How can a small helical protein cover a surface where aromatic rings lie among charged side chains? The site on MftB, a bacterial chaperone of mycofactocin biosynthesis, poses this problem across strands, loops and helices: nonpolar groups gain from leaving water, while buried charges need partners. The structures and binding effects described here are all computed predictions, and none has been measured in a laboratory.

Target sequence: MRSESVCLLNEGVQVRSERFGLLFYDYRGPRLYFLPTKDLIKDHFFNGKHTVSNLIEYICAKHREWPCLMVKKWLNHALDMLEGKGLIYEQSVC

Starting minibinder, 65 residues: GNGSEKPIIMSAEAAREMVRDYAPFMPAKKAEKAKEEVEEIIKKNGGVTLREAFRVLKKYFPLFQ

Backbone model:
């Protein structure tokens, strides 16, 4: 998984934070996809200002009662899923 | 006033896809129940609202409980 990467929206895709997660609009489809995340991932994560590692650390600090390995596993899966759907792509910052 | 905002509705296809994407993080029995609940909502309503989708995951996906 790409802890040293940022995630960006693919061309034609927009994201918005909603009460229960993230709502992706893909204008190429057209397609609407909802990712239930609670408030764990903000729509601004996808503007490329924070790495995957930064987000994992943030979530684990906010939820110290959760095993950080489980947070990492879930987040990596969610991002791989979004990439596989063509909604986001990763970009290495190193 | 109630009802000034329409709920955002996932298509049946999108709702089924969401459940399949989360199934690997659930025990097999809970994944099965999540799929069944989503199918019941689709049967009743033709689609699944964002609130309904999250409610199903809250029941069966441990991290959200």
């Amino acid at each position: 998984m790409r802890s040293e990467s940022v995630c960006l929206l693919n061309e034609g895709v927009q994201v918005r934070s909603e009460r229960f997660g993230l709502l992706f609009y893909d204008y190429r489809g057209p397609r609407l996809y909802f990712l239930p995340t609670k408030d764990l991932i903000k729509d601004h994560f996808f503007n490329g200002k924070h790495t995957v590692s930064n987000l994992i650390e943030y979530i684990c600090a906010k939820h110290r009662e959760w095993p950080c390995l489980m947070v990492k596993k879930w987040l990596n899966h969610a991002l791989d899923m979004l990439e596989g759907k063509g909604l986001i792509y990763e970009q290495s910052v190193c | 006033g109630n009802g000034s905002e329409k709920p955002i509705i996932m298509s049946a296809e999108a709702a089924r896809e969401m459940v399949r994407d989360y199934a690997p993080f659930m025990p097999a029995k809970k994944a099965e129940k999540a799929k069944e609940e989503v199918e019941e909502i689709i049967k009743k309503n033709g689609g699944v609202t964002l609130r309904e989708a999250f409610r199903v995951l809250k029941k069966y996906f441990p991290l959200f409980q």

Initially, the binder's first helix meets target Tyr33, Pro36 and the helical stretch from Lys73 to Lys85. Its third helix covers target Phe20, Phe34 and Pro36, and its tail reaches target Trp66 and Trp74. Each trial mutates the best binder so far, called the baseline, and is compared with it.

Q: Is the isoleucine 42 to valine variant predicted to be affinity-enhancing, affinity-reducing or neutral?

A: Neutral, so the baseline stays. Position 42 lies in the binder's second helix, where neither side chain makes steady contact with the target. Removing a methyl group there probably leaves the interface undisturbed.

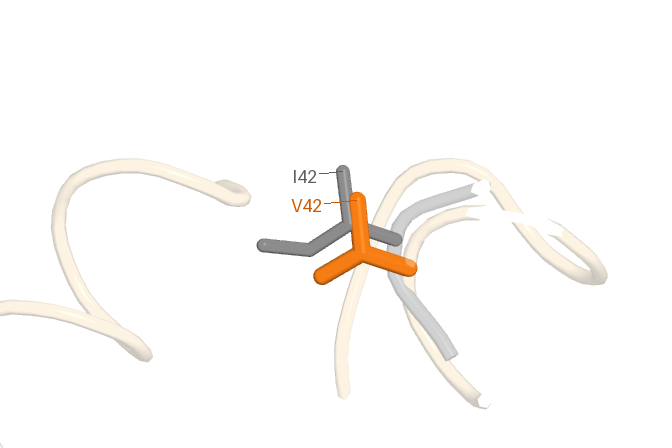
Isoleucine 42 to valine, with the old side chain gray and the new one orange; target residues, blue in close-ups, are too distant to appear here. Only one of the repeated predictions is pictured each time, with dashes for its possible hydrogen bonds; only those that persist from model to model count as bonds in the text.

Q: If the baseline acquires leucine 50 to valine, which way would predicted binding move?

A: Probably nowhere, and leucine stays. In the third helix, Leu50 touches target Glu18 and Phe34, while the shorter valine reaches only Phe34. Binder Asp21 loses polar links to target Tyr33 and Lys85, but new packing against target Trp74 and Met70 may compensate.

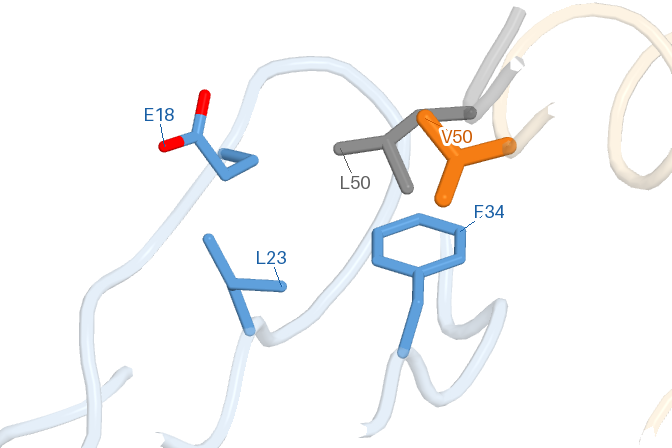
Leucine 50 to valine, beside target Glu18, Leu23 and Phe34.

Q: Is modelled binding preserved, improved or reduced following glutamate 17 to tyrosine?

A: Preserved, with no change of baseline. Glu17, in the first helix, forms salt bridges with target Arg31 and Lys85 and rests against Tyr33. Tyrosine finds no steady partner. The bridges may add little overall, as is common where water competes for charges.

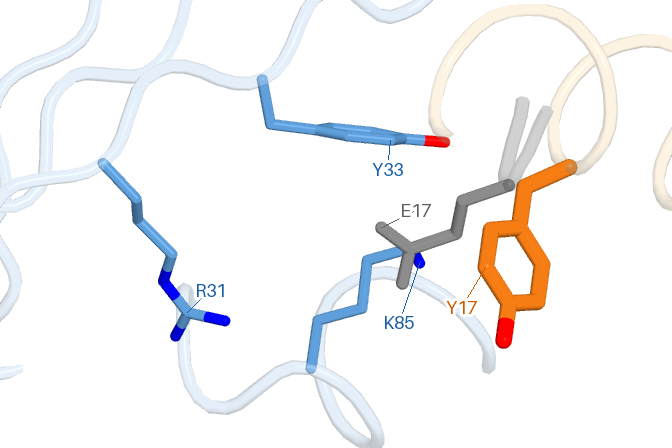
Glutamate 17 to tyrosine, with target Arg31, Tyr33 and Lys85.

Q: How should a variant combining glutamate 17 to glutamine, phenylalanine 25 to asparagine and phenylalanine 64 to tryptophan be classified?

A: As affinity-reducing in the prediction, so it is dropped. In the baseline, Phe25 lies against target Lys73, Trp74 and His77, while the tail's Phe64 meets target Pro36, Thr37 and Trp74. The variant cannot be placed reliably, so its contacts are unknown. Lost charge at 17, lost nonpolar surface at 25 or extra bulk at 64 could each contribute.

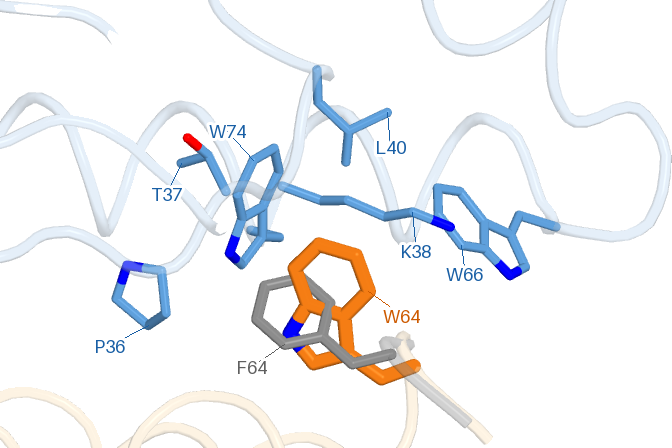
Phenylalanine 64 to tryptophan, near target Pro36, Thr37, Trp66 and Trp74.

Q: Suppose the baseline takes on leucine 57 to valine. Where would computed binding go?

A: Upward, most likely, and this becomes the baseline. Both side chains touch target Pro36 from the third helix. With valine, binder Phe54 also reaches Pro36, binder Phe64 trades Pro36 for target Leu40, and binder Leu63 gains a backbone hydrogen bond to target Trp66. The smaller residue may let its neighbours settle more closely.

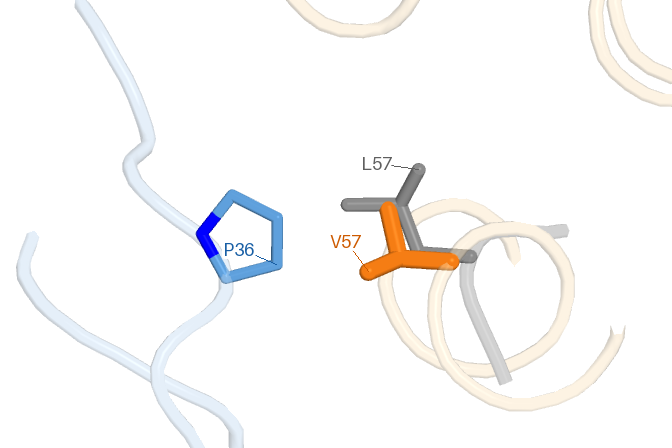
Leucine 57 to valine, next to target Pro36.

Q: Does phenylalanine 25 to methionine preserve, improve or reduce predicted binding?

A: It improves it, and Met25 joins Val57 in the baseline. This first-helix residue keeps target Trp74 and His77 but gives up Lys73. Binder Tyr22 gains a hydrogen bond to Trp74, and binder Pro24 meets His77. A flexible nonpolar chain plausibly fits these target rings better than a rigid ring does.

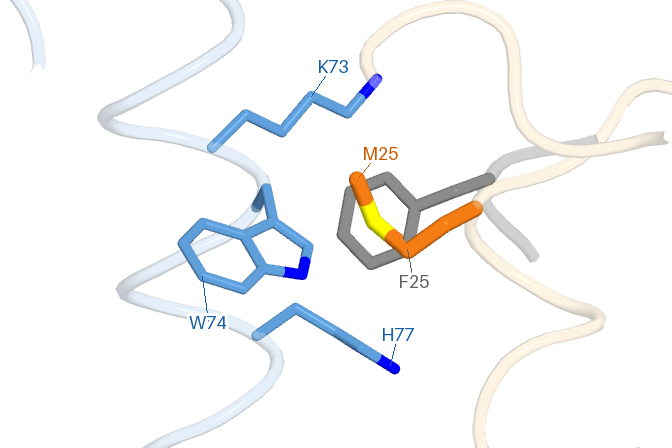
Phenylalanine 25 to methionine, with target Lys73, Trp74 and His77.

Q: Taken together, are isoleucine 8 to asparagine, glutamate 17 to tryptophan and arginine 51 to valine expected to be affinity-enhancing, affinity-reducing or neutral?

A: Strongly affinity-reducing in the model, and none is kept. Binder Ile8 lies in a loop against target Glu18 and Leu23, whereas polar asparagine only grazes Leu23. Trp17 merely brushes target Lys85, replacing a salt bridge. Val51 removes a like-charge pairing with target Arg19 but also loses target Phe20. Contact thins at every mutated position, so the blame cannot be apportioned.

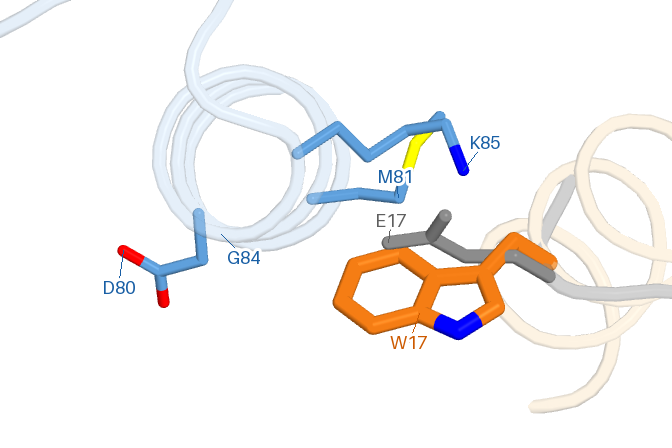
Glutamate 17 to tryptophan, with the old binder laid onto the new pose near target Asp80, Met81 and Lys85.

Q: Which direction would modelled binding take with glutamate 5, leucine 50 and phenylalanine 64 all changed to tyrosine?

A: Downward, most likely, so the baseline holds. Loop position 5 has no steady contact either way. Tyr50 keeps target Phe34 and exchanges Glu18 for Leu23. Phe64 touches target Thr37, Leu40, Trp66 and Trp74, but Tyr64 retains only Trp66. Binder Tyr22 also loses its hydrogen bonds, suggesting that the combination shifts the wider interface.

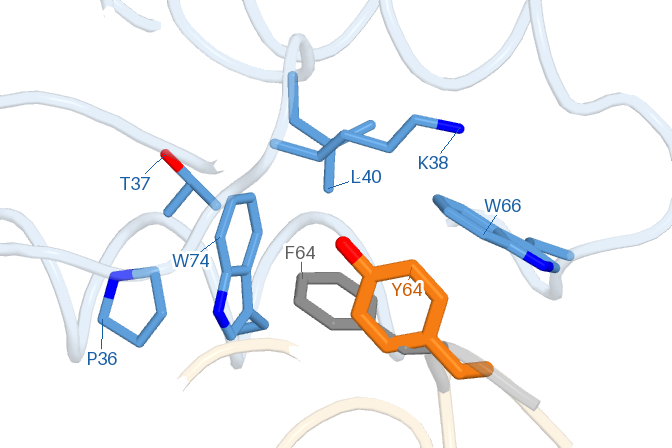
Phenylalanine 64 to tyrosine, among target Thr37, Leu40, Trp66 and Trp74.

Q: After valine 19 to isoleucine, is computed binding preserved, improved or reduced?

A: Preserved, and valine remains. Although position 19 belongs to the binder's first helix, neither residue steadily touches the target, so the added methyl group apparently has nothing to offer the interface.

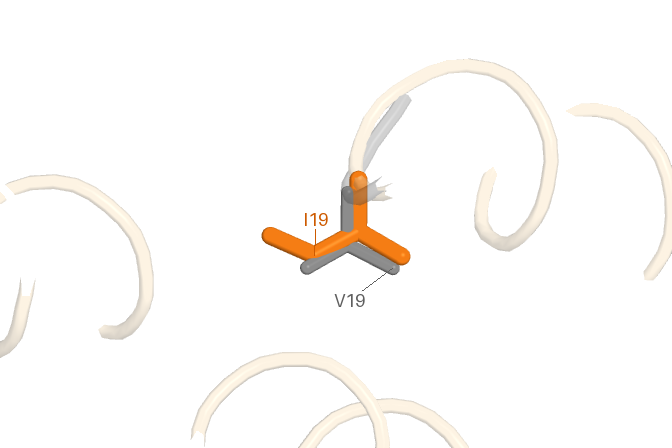
Valine 19 to isoleucine, with no target residue near enough to draw.

Q: Classify the predicted effect of arginine 51 to glutamine, alanine 53 to arginine and phenylalanine 54 to asparagine together.

A: Affinity-reducing, and these third-helix mutations are discarded. Arg53 keeps target Phe34 and adds a salt bridge to Glu18. However, Gln51 loses target Phe20, and Asn54 touches only Phe20 where the ring also covered target Pro36 and Lys38. Binder Tyr22 loses its hydrogen bonds too. The new charge pair seems insufficient to repay these losses.

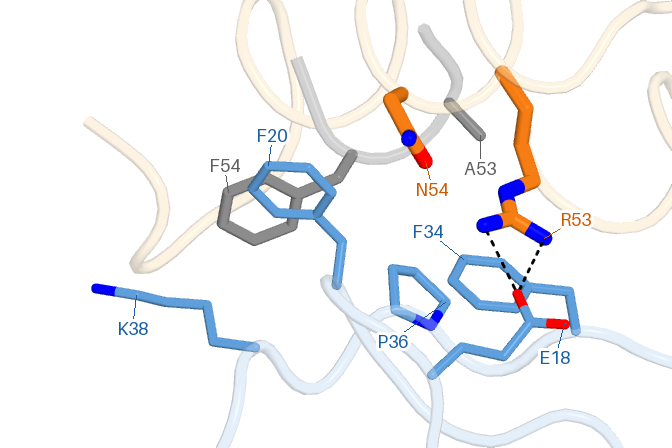
Phenylalanine 54 to asparagine and alanine 53 to arginine, with target Glu18, Phe20, Phe34 and Pro36.

Q: If the baseline acquires aspartate 21 to tyrosine, phenylalanine 54 to tyrosine and leucine 63 to phenylalanine, how would predicted binding move?

A: Sharply downward, most likely, leaving the baseline unchanged. Asp21, in the first helix, hydrogen-bonds to target Tyr33 and pairs with Lys85. The tail's Leu63 nestles against target Trp66, Met70, Val71 and Trp74. Every replacement is larger, so crowding or the lost charge could be responsible, but no trustworthy arrangement of the complex emerges to settle this.

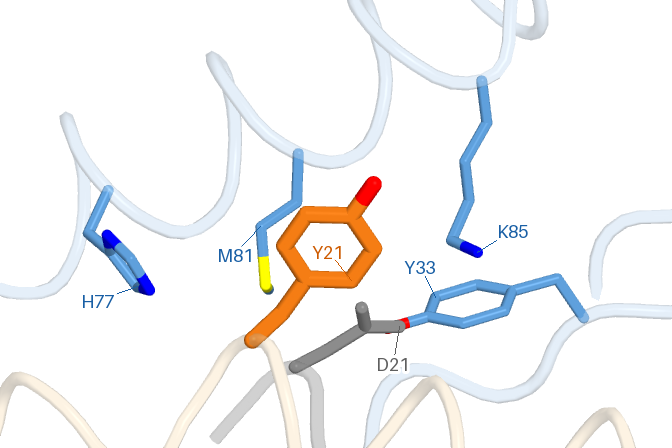
Aspartate 21 to tyrosine, beside target Tyr33, His77, Met81 and Lys85.

Q: Is expected binding preserved, improved or reduced following tyrosine 22 to leucine?

A: Reduced, so the mutation is not adopted here. From the first helix, Tyr22 packs against target Pro36 and Trp74 and hydrogen-bonds to both, reaching Pro36 at its backbone. Leucine touches target Pro36 and Met81 but has no hydroxyl for those bonds, a likely cost in this setting. Binder Phe64 also loses target Thr37.

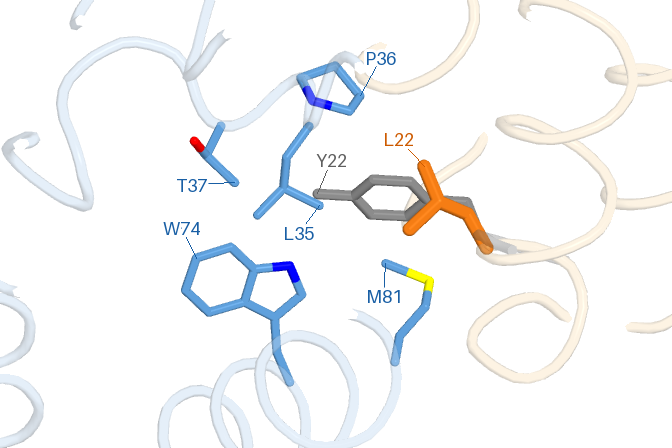
Tyrosine 22 to leucine, with target Pro36, Trp74 and Met81.

Q: Does isoleucine 9 to valine count as affinity-enhancing, affinity-reducing or neutral in the model?

A: Neutral, and isoleucine stays. Binder Ile8 and Met10 both touch target strands, but the loop residue between them makes no lasting contact in either form, which probably explains the tolerance.

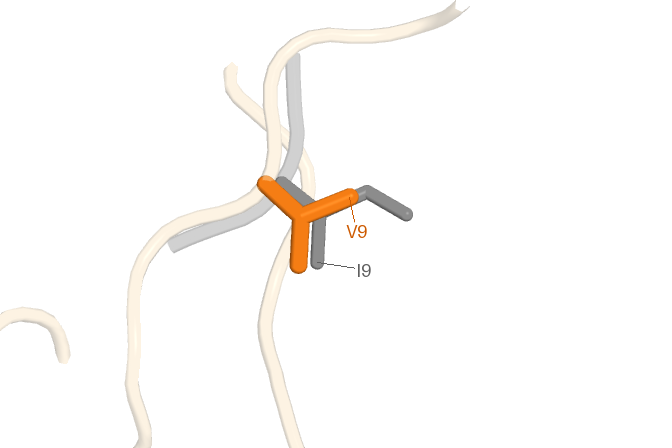
Isoleucine 9 to valine, with no target residue within drawing range.

Q: Where would computed binding head with glutamate 5 to aspartate, tyrosine 22 to glutamine and valine 57 to leucine?

A: Far downward, most likely, and the set is rejected. Position 5 still lacks a steady partner. Gln22 only skims target Tyr33, Leu35, Pro36 and Met81, without tyrosine's hydrogen bonds. Leu57 still touches Pro36 but undoes an earlier gain. Poor packing at 22 and restored bulk at 57 may both matter.

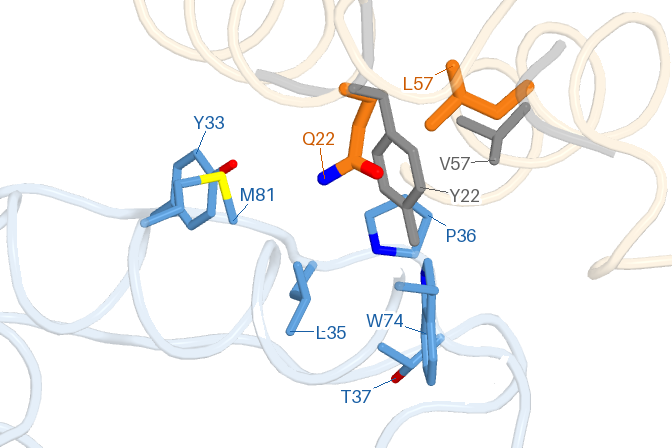
Tyrosine 22 to glutamine and valine 57 to leucine, around target Tyr33, Pro36, Trp74 and Met81.

Q: Do glutamate 17 to asparagine, leucine 50 to alanine and leucine 63 to isoleucine together preserve, improve or reduce predicted binding?

A: They reduce it greatly, so the baseline stands. Asn17 loses target Tyr33 and Lys85, Ala50 keeps target Phe34 while swapping Glu18 for Phe20, and Ile63 loses target Met70. Hydrogen bonds from binder Asp21 to target Tyr33 and binder Tyr22 to target Pro36 also vanish. Since positions 17 and 50 each tolerate a single mutation, the damage may be cumulative or specific to these replacements.

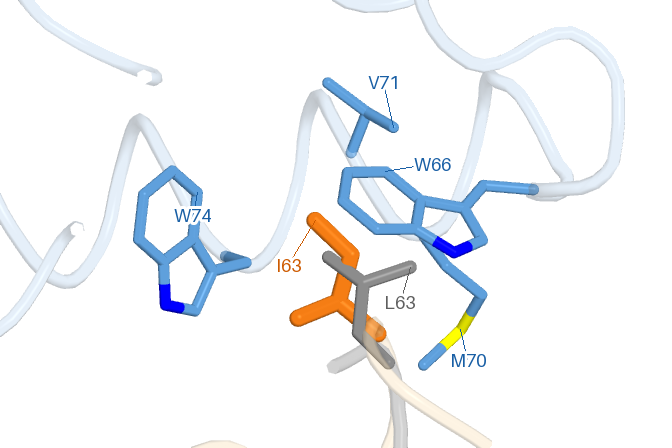
Leucine 63 to isoleucine, with target Trp66, Met70, Val71 and Trp74.

Q: Is a variant with methionine 10 to leucine, tyrosine 22 to leucine and phenylalanine 64 to tyrosine predicted to be affinity-enhancing, affinity-reducing or neutral?

A: Affinity-enhancing, and all three enter the baseline. Loop residue Leu10 keeps methionine's contact with target Phe34, and binder Leu50 gains target Phe20. Yet Leu22 retains only target Pro36, without hydrogen bonds, and Tyr64 only target Trp66. These contacts do not explain the gain. Leu22 alone fares worse, so its surroundings appear to matter, and no single mutation can take the credit.

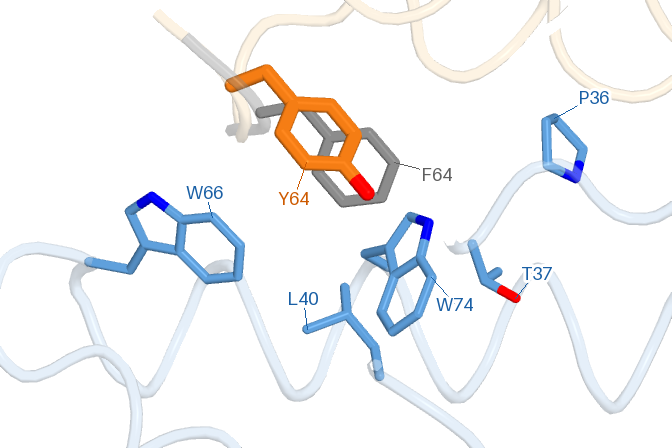
Phenylalanine 64 to tyrosine, near target Thr37, Leu40, Trp66 and Trp74.

The best design overall carries Leu10, Leu22, Met25, Val57 and Tyr64. It is predicted to bind far better than the start, and its interface is modelled with confidence.

Final sequence: GNGSEKPIILSAEAAREMVRDLAPMMPAKKAEKAKEEVEEIIKKNGGVTLREAFRVVKKYFPLYQ

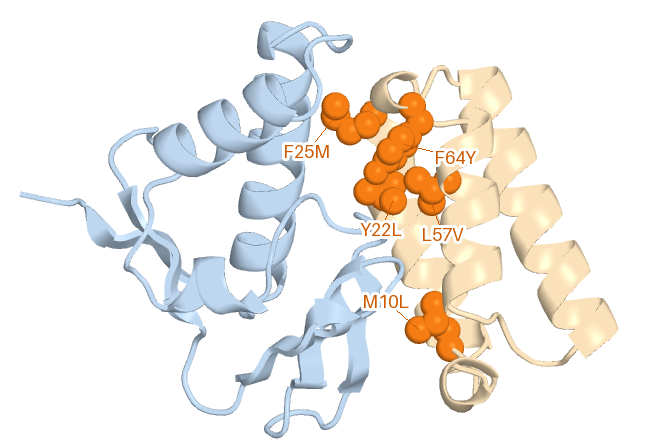
The whole final complex, with the target pale blue, the binder pale orange and side chains that differ from the start as orange spheres.

The predictions favor a binder that covers MftB with well-fitted nonpolar side chains. Binder Ile8, Leu10, Leu50 and Ala53 cover the strand surface around target Leu23 and Phe34. Binder Phe54 spans target Phe20, Pro36 and Lys38, while binder Met18, Leu22 and a compact Val57 surround Pro36. Flexible Met25 suits target Trp74 and His77, and the tail's Phe61, Leu63 and Tyr64 share target Trp66 and Trp74. Binder Asp21 supplies polar links to target Tyr33 and Lys85, whereas the salt bridges of binder Glu17 appear dispensable on their own.

The predictions disfavor combinations that put small polar residues at binder positions 8, 25 or 54, or that enlarge 21, 54 and 63 together, although those effects are not isolated. At position 22 they favor tyrosine or leucine, depending on the accompanying mutations, and conservative changes at 9, 19 and 42 offer no computed gain.